# Mutating a nanobody against a bacterial N-acetyltransferase

The target was Probable N-acetyltransferase 14, from bacteria.

Target sequence: MDLLLLADPSEKLIAQYLRRGDCYVAKTEDGDFVGVYVLLPTRPDTAELVNVAVDERHQGNGIGKALVLHAIDTARREGYRTIEAGTGNSSVGQLALYQKCGFRIVGVDLDFFARHYDEPIFENGIRCRDMIRMSQDL

Starting nanobody, numbered sequentially rather than by an antibody scheme: QVQLQESGGGLVQAGGSLRLSCAVSGITDSDYDVYWYRQAPGKQRELVAIIYKDGDIYYADSAKGRFTISRDNTKNTVYLQMDNLKPEDTAVYYCNAVHDKMLYWGQGTQVTVSS

Structure prediction before any mutation:
């Protein structure tokens, strides 16, 4: 749960994702938790990567990219034609990460975070308001 | 506890070969995938090769024709044979085992290819 909260601060939304999706957890060889992602089927032939988090002690060392690449491979192996992801307008690092992994911006869900989260979220000095929708064909 | 140990890295001249090993302990049923990644200084981590639990294999374009991934289930070890090495192959190489939706991560082994 704690790693999931780094990427998505709503426990209510996280609980919904966990009921519907597959959760993958990353550990080091020493047994430390270093990352997590959740892959959620959303439509026929489409899966969504709804949560990617890397432990603060291990951020910046390439683990996040590896998790996203693994999620893409998992979705391909399970027969999906499309993988989708979303990130907040304020999450510039995540936006870069997804594009480096082959995602393209396909839309914006205005005020997504204001509608679904009880408290304002700030990141990089920017209020997180909109969901930037991204996708990649598999 | 599941543990991974990468080994086999080192310094090699261009055109040479190295064999990396990923020893997996704590998984006894051979029902795991292994992914090899690499990351050069200042570069993004990239996928190199995968061997799946069912025996399927994937190679990234950078590895096709030069690298061979294999596994020995009696030793719970996955190998990455790297032939015809080039300076651009210089990186830390990481193995990652996937078992029961758990991704286990090693600390990596350095490969340096001199011209």
């Amino acid at each position: 749960m704690d790693l999931l909260l780094l990427a998505d601060p709503s426990e209510k939304l996280i609980a919904q994702y966990l009921r519907r999706g597959d959760c993958y957890v990353a550990k080091t060889e020493d047994g430390d938790f270093v990352g997590v992602y959740v892959l959620l089927p959303t439509r026929p032939d489409t899966a969504e990567l709804v949560n990617v988090a890397v432990d603060e002690r291990h951020q910046g060392n390439g683990i996040g990219k590896a998790l996203v690449l693994h999620a893409i491979d998992t979705a391909r192996r399970e027969g999906y034609r499309t993988i989708e992801a979303g990130t907040g307008n304020s999450s510039v690092g995540q936006l870069a990460l997804y594009q480096k992994c082959g995602f393209r911006i396909v839309g914006v869900d205005l005020d997504f975070f204001a509608r679904h989260y009880d408290e304002p979220i700030f990141e990089n000095g920017i209020r997180c308001r909109d969901m930037i929708r991204m996708s990649q064909d598999l | 506890q599941v543990q991974l140990q990468e080994s086999g890295g080192g310094l090699v001249q261009a055109g040479g070969s190295l064999r990396l090993s990923c020893a997996v302990s704590g998984i006894t049923d051979s029902d795991y995938d292994v992914y090899w990644y690499r990351q050069a200084p200042g570069k993004q981590r990239e996928l190199v090769a995968i061997i799946y639990k069912d025996g399927d294999i994937y190679y990234a374009d950078s590895a096709k024709g030069r690298f061979t991934i294999s596994r020995d289930n009696t030793k719970n070890t996955v190998y990455l044979q790297m032939d015809n090495l080039k300076p651009e192959d210089t990186a830390v190489y990481y193995c990652n085992a996937v078992h029961d939706k758990m991704l286990y991560w090693g600390q990596g082994t350095q490969v340096t290819v001199s011209s």

All structures and outcomes here were predicted by computer, and none was confirmed by experiment.

## Round 1: Y35L

Y35, in the binder's CDR1, lay against target H70 and D73 and hydrogen-bonded to D73. Replacing it with leucine was predicted to weaken binding greatly, so the starting design remained the current lead. The mutant could not be placed reliably on the target. Leucine is shorter and has no hydroxyl, so it probably gave up both the ring's packing and the hydrogen bond.

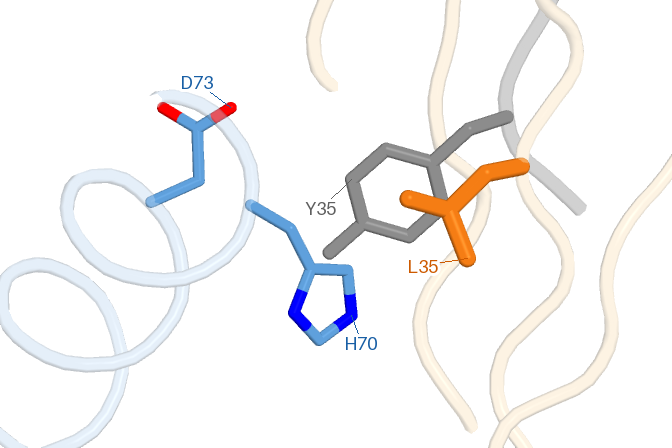
Y35L beside target H70 and D73, with the old side chain in gray, the new one in orange and target residues in blue. Throughout, dashed lines are the polar contacts of just the one model drawn; the text counts only contacts that most of the models share.

## Round 2: Y52F

The binder's Y52, in CDR2, hydrogen-bonded to target D73 and rested against D73 and R77. Phenylalanine kept the ring and removed only the hydroxyl. The complex was predicted to be strongly destabilized, and the mutation was dropped. No dependable binding geometry emerged, but so small a chemical change pointed to the hydrogen bond as the important loss.

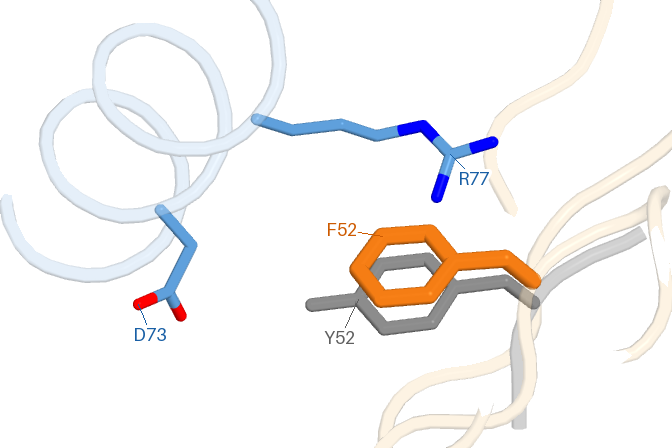
Y52F with target D73 and R77.

## Round 3: K53S

Serine replaced the binder's K53, a CDR2 residue with no consistent target contact. Predicted binding was essentially unchanged, and the current lead kept its lysine. Serine made no lasting contact either, suggesting that length and charge mattered little here.

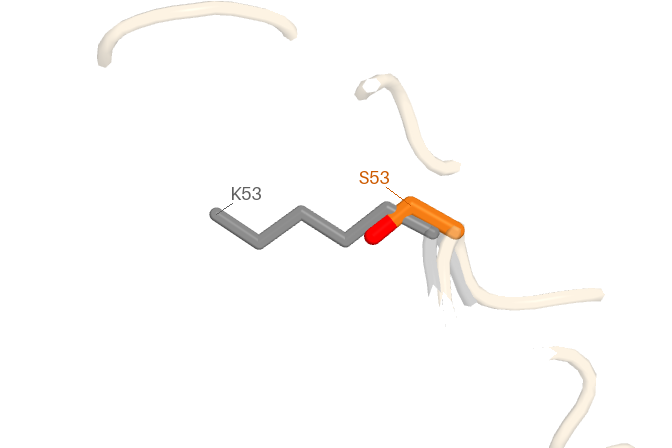
K53S, with no target residue near enough to be drawn.

## Round 4: Y52S

Serine at binder position 52 offered a hydroxyl without the ring that had lain against target D73 and R77. This mutation was predicted to weaken binding severely and was discarded. Its contacts could not be established. Serine's hydroxyl probably sat too close to the backbone to reach D73 as tyrosine's had.

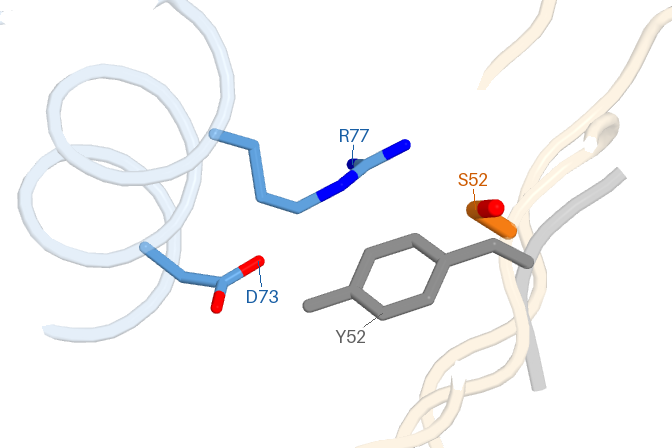
Y52S alongside target D73 and R77.

## Round 5: I50F

I50, in the binder's CDR2, only grazed target D73 and was changed to the larger phenylalanine. A major destabilization of the complex was predicted, so isoleucine stayed. The mutant had no reliable placement. One possible reason was that the rigid ring crowded the area where binder Y35 and Y52 met D73.

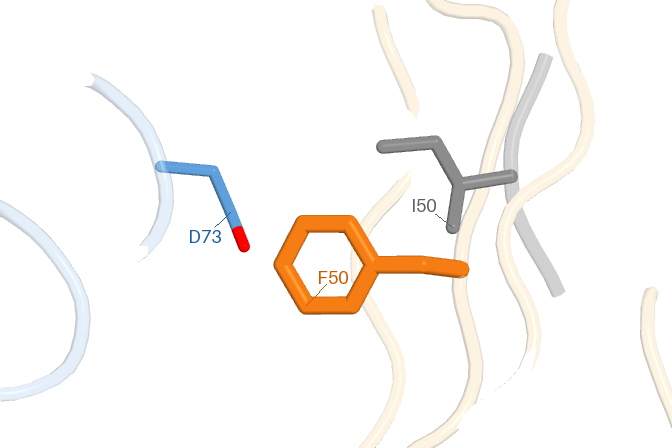
I50F next to target D73.

## Round 6: Y58N

The binder's Y58, another CDR2 residue without a persistent target contact, became asparagine. The predicted stability of the complex hardly moved, and the mutation was not kept. Asparagine also found no regular partner, so the ring seemed dispensable for binding.

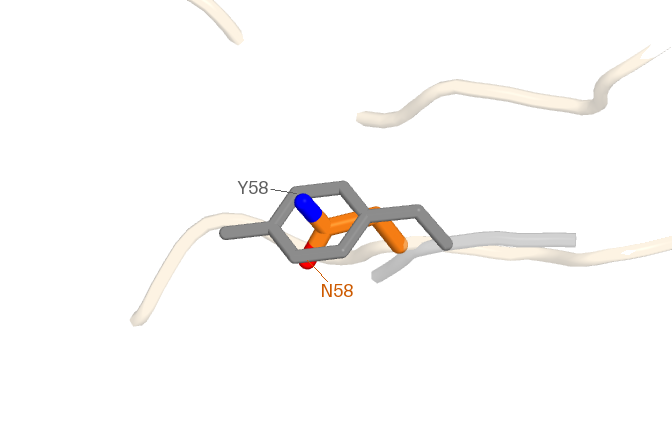
Y58N, with no target residue close enough to show.

## Round 7: Y52E

Glutamate took the place of binder Y52, which had touched target R77 and hydrogen-bonded to D73. Binding was predicted to weaken sharply, and tyrosine was retained. The modelled arrangement was too uncertain to read. Glutamate might have attracted R77, but it lacked both the ring and the hydrogen-bond donor, and probably repelled D73.

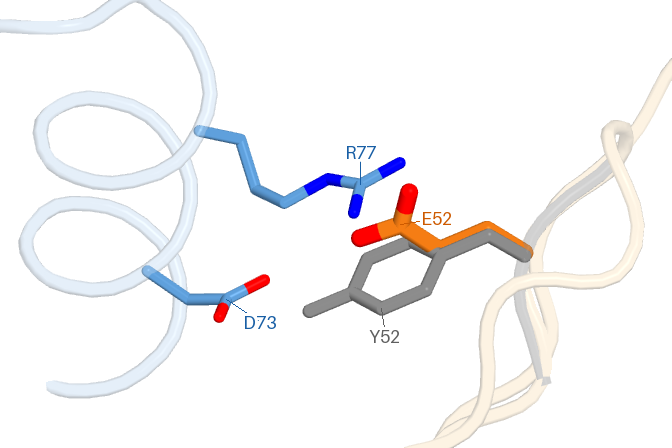
Y52E laid onto the earlier design's pose, with target D73 and R77.

## Round 8: K101E

K101, in the binder's CDR3, formed a salt bridge with target D22, leaned on D22 and Y24, and made a backbone hydrogen bond with V25. Reversing its charge with glutamate was predicted to destabilize the complex, so lysine stayed. No trustworthy contacts could be assigned. Turning an attraction to D22 into a repulsion was the likely cause.

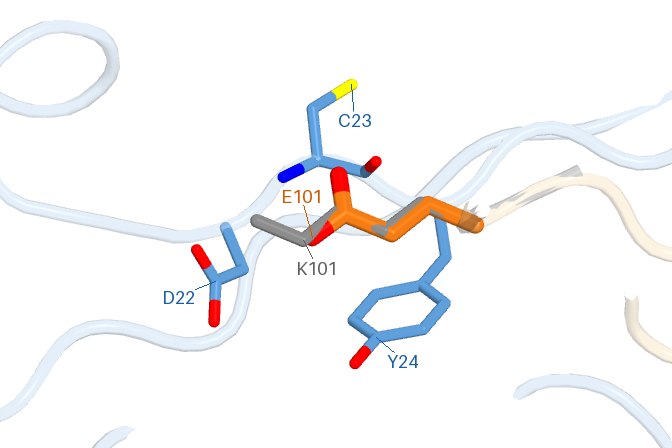
K101E near target D22, C23 and Y24.

## Round 9: L103Y

The binder's L103, in CDR3, nestled among target Y24, V25, A26 and H70, while its backbone hydrogen-bonded to those of V25 and K27 in a target strand. Tyrosine here was predicted to weaken binding and was not adopted. The mutant's position on the target was uncertain. A long, polar-tipped ring probably fitted this space between strand and helix less well than leucine.

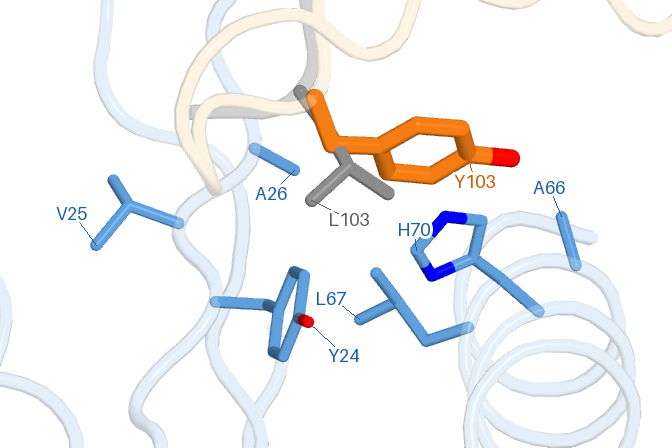
L103Y among target Y24, V25, A26, A66, L67 and H70.

## Round 10: Y35I

Isoleucine replaced binder Y35, the partner of target H70 and D73. The prediction was a far less stable complex, and the current lead stood. As with leucine, no convincing bound arrangement appeared. Together the two mutations suggested that hydrophobicity alone was insufficient, though they did not separate the value of the ring from that of the hydroxyl.

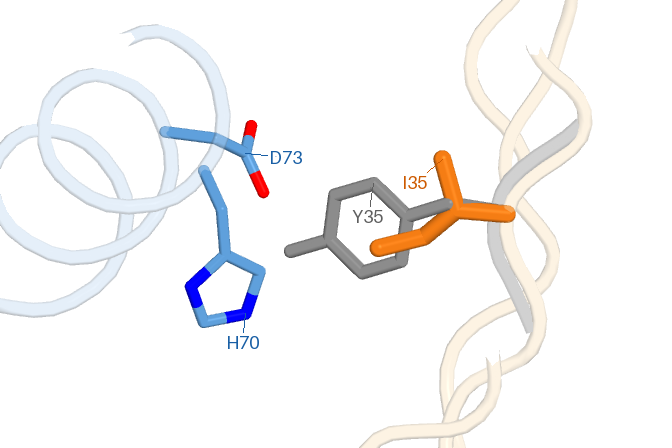
Y35I laid onto the earlier design's pose, with target H70 and D73.

## Round 11: L103F

Binder L103, seated against target Y24, V25, A26 and H70, was changed to phenylalanine. This was predicted to weaken binding, and leucine was kept. F103 preserved the backbone hydrogen bonds and reached target L67 but lost Y24. Elsewhere, binder Y35 stopped packing against target D73, and binder W105 lost its backbone hydrogen bond to target E29. The larger ring may have nudged the surfaces out of alignment.

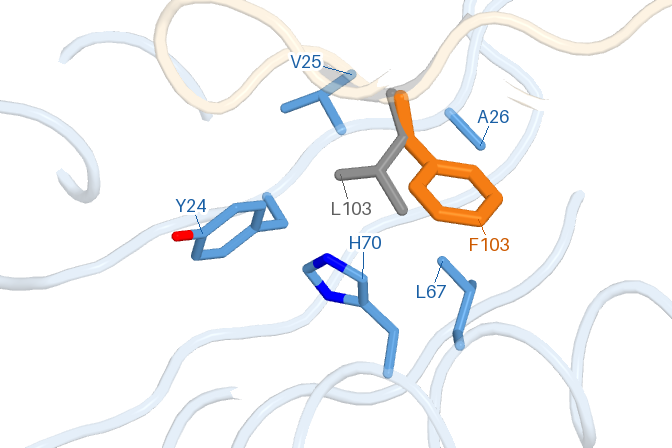
L103F with target Y24, V25, A26, L67 and H70.

## Round 12: Y104T

Y104, in the binder's CDR3, rested on target K27 and was replaced by threonine. The mutation was predicted to strengthen binding, and this design became the current lead. T104 touched target E29 instead, and binder Q44 gained a hydrogen bond to target K65. Threonine branches at its beta carbon and favors an extended backbone, which may have helped CDR3 pair with the target strand.

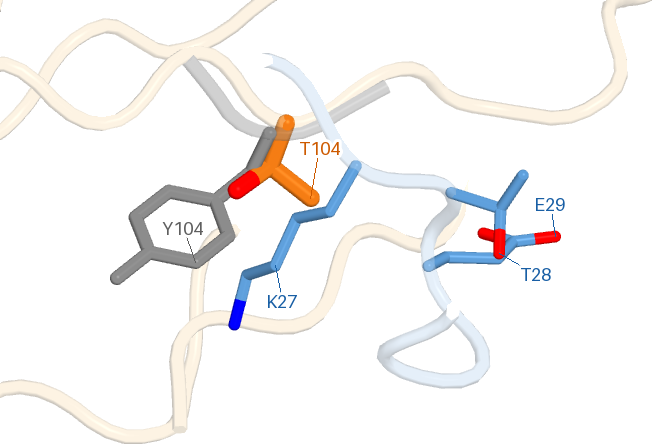
Y104T beside target K27, T28 and E29.

## Round 13: M102I

With T104 in place, isoleucine replaced binder M102, a CDR3 residue lying against target V25 and K27. It was predicted to stabilize the complex and was carried forward. I102 kept only the K27 contact, and the bond from binder Q44 to target K65 disappeared, so the contacts did not explain the gain. A stiffer, beta-branched residue may have steadied the extended backbone.

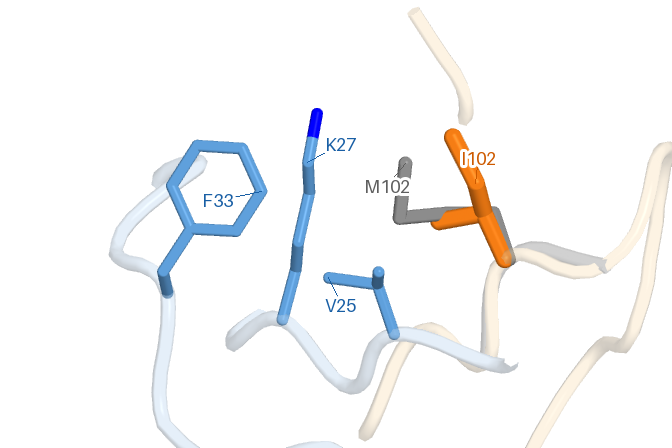
M102I near target V25, K27 and F33.

## Round 14: Y58R

Arginine was introduced at binder Y58, which had no regular target partner. Predicted binding stayed about level, and the current lead kept tyrosine. R58 formed a salt bridge with target D73 but also approached the positively charged target R76. The attraction and repulsion may have cancelled, or this position may simply have contributed little.

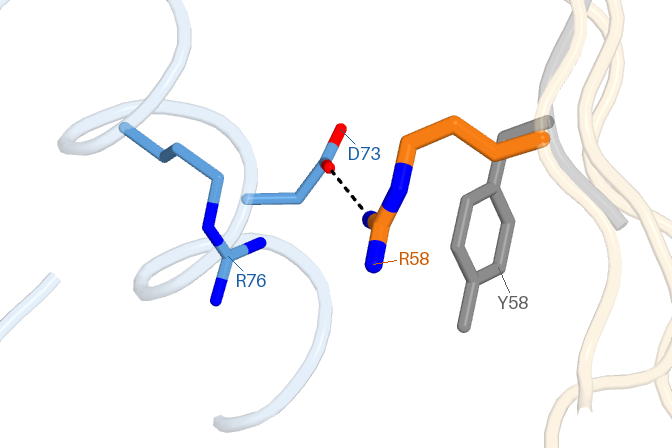
Y58R with target D73 and R76.

## Round 15: I50V

Binder I50, in marginal contact with target D73, was shortened to valine. This made no appreciable difference to the predicted stability of the complex, and isoleucine remained. V50 had no consistent target contact. Given the earlier phenylalanine result, the position appeared to tolerate a little trimming much better than added bulk.

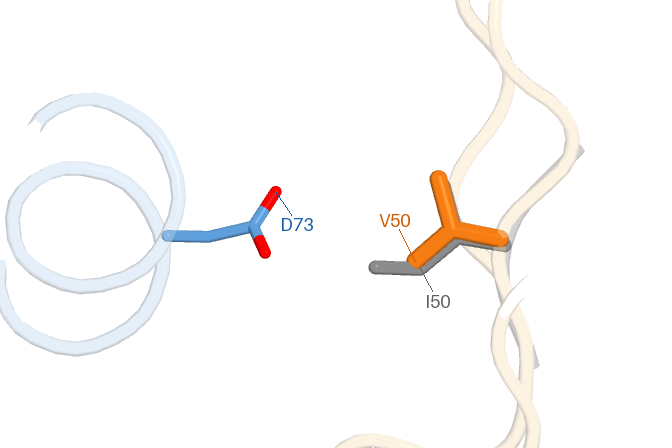
I50V beside target D73.

## Round 16: T104I

In the current lead, binder T104 only brushed target K27, T28 and E29. Exchanging it for isoleucine left predicted binding much the same, so threonine stayed. I104 lay against target E29, and binder W105 gained contact with target I63. Threonine's hydroxyl therefore seemed unnecessary, and the compact, beta-branched shape shared by both residues probably mattered more.

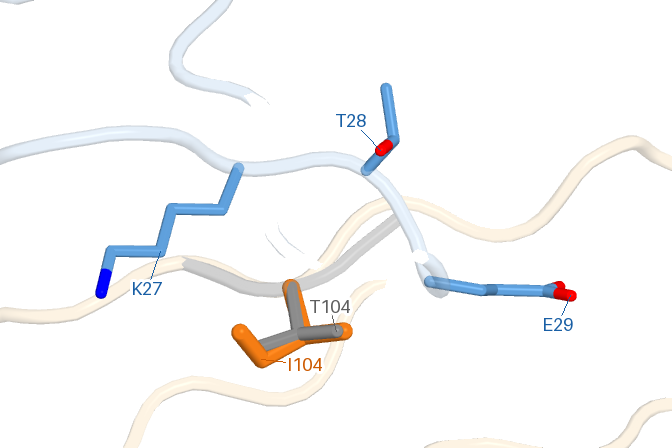
T104I alongside target K27, T28 and E29.

## Round 17: V98T

V98, in the binder's CDR3, sat against target H70. Threonine kept its shape while exchanging a methyl group for a hydroxyl. Binding was predicted to strengthen, and the mutation joined Y104T and M102I in the current lead. T98 still touched H70 and now hydrogen-bonded to it. The gain probably came from giving the histidine a polar partner without adding bulk.

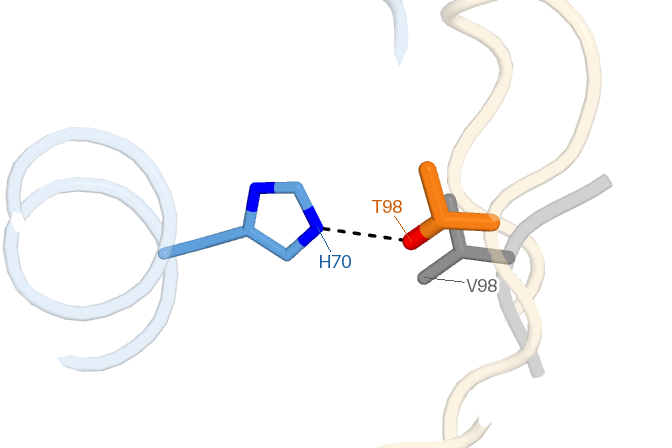
V98T next to target H70.

## Round 18: L103F

Phenylalanine was tried again at binder L103, which still contacted target Y24, V25, A26 and H70 in the updated lead. It was predicted to destabilize the complex greatly and was rejected. F103 again kept the backbone bonds and traded target Y24 for L67, while binder Y37 lost a hydrogen bond to the backbone of target A66. As before, extra bulk seemed to disturb other parts of the interface.

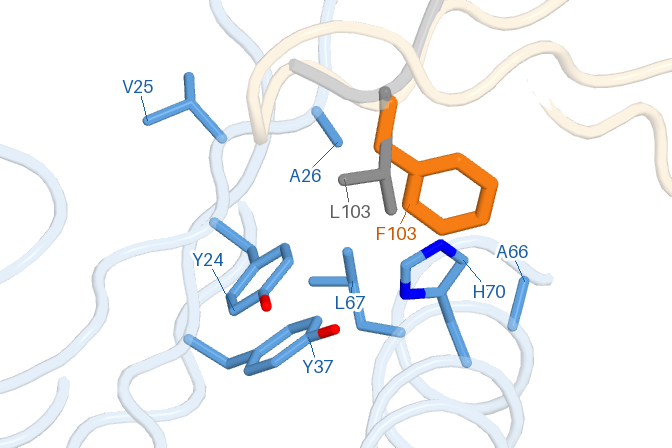
L103F among target Y24, V25, A26, Y37, A66, L67 and H70.

## The resulting design

The best design came from round 17 and carried V98T, M102I and Y104T. It was predicted to bind far more strongly than the starting nanobody, and its interface was modelled with confidence.

Final sequence: QVQLQESGGGLVQAGGSLRLSCAVSGITDSDYDVYWYRQAPGKQRELVAIIYKDGDIYYADSAKGRFTISRDNTKNTVYLQMDNLKPEDTAVYYCNATHDKILTWGQGTQVTVSS

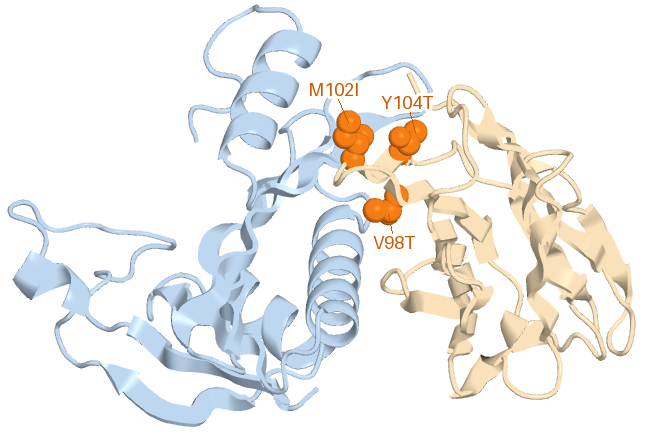
The whole final complex, with the target in pale blue, the binder in pale orange and the side chains that differ from the start as orange spheres.

## What this target wants from a binder

Along the target strand from Y24 to K27, the predictions favored a CDR3 that paired backbone to backbone, using binder K101, L103 and W105. They preferred lysine to glutamate at binder position 101, near target D22, and leucine to either aromatic residue at 103. Compact, beta-branched side chains suited the flanking positions: isoleucine at 102, and threonine or isoleucine at 104.

On the target helix bearing H70, D73 and R77, the predictions favored well-placed hydroxyls: binder tyrosines at 35 and 52 for D73, and threonine at 98 for H70. Binder D54 and D56 formed salt bridges with target R77, and the binder's framework added contacts through Y37, Q44, R45, L47 and Q107, but none of these was mutated, so their importance remained untested.

The predictions argued against aliphatic replacements for binder Y35, removal of the ring or hydroxyl of Y52, negative charge at 52 or 101, and aromatic bulk at 50 or 103. Mutations at binder positions 53 and 58 made little predicted difference, even when one added a salt bridge.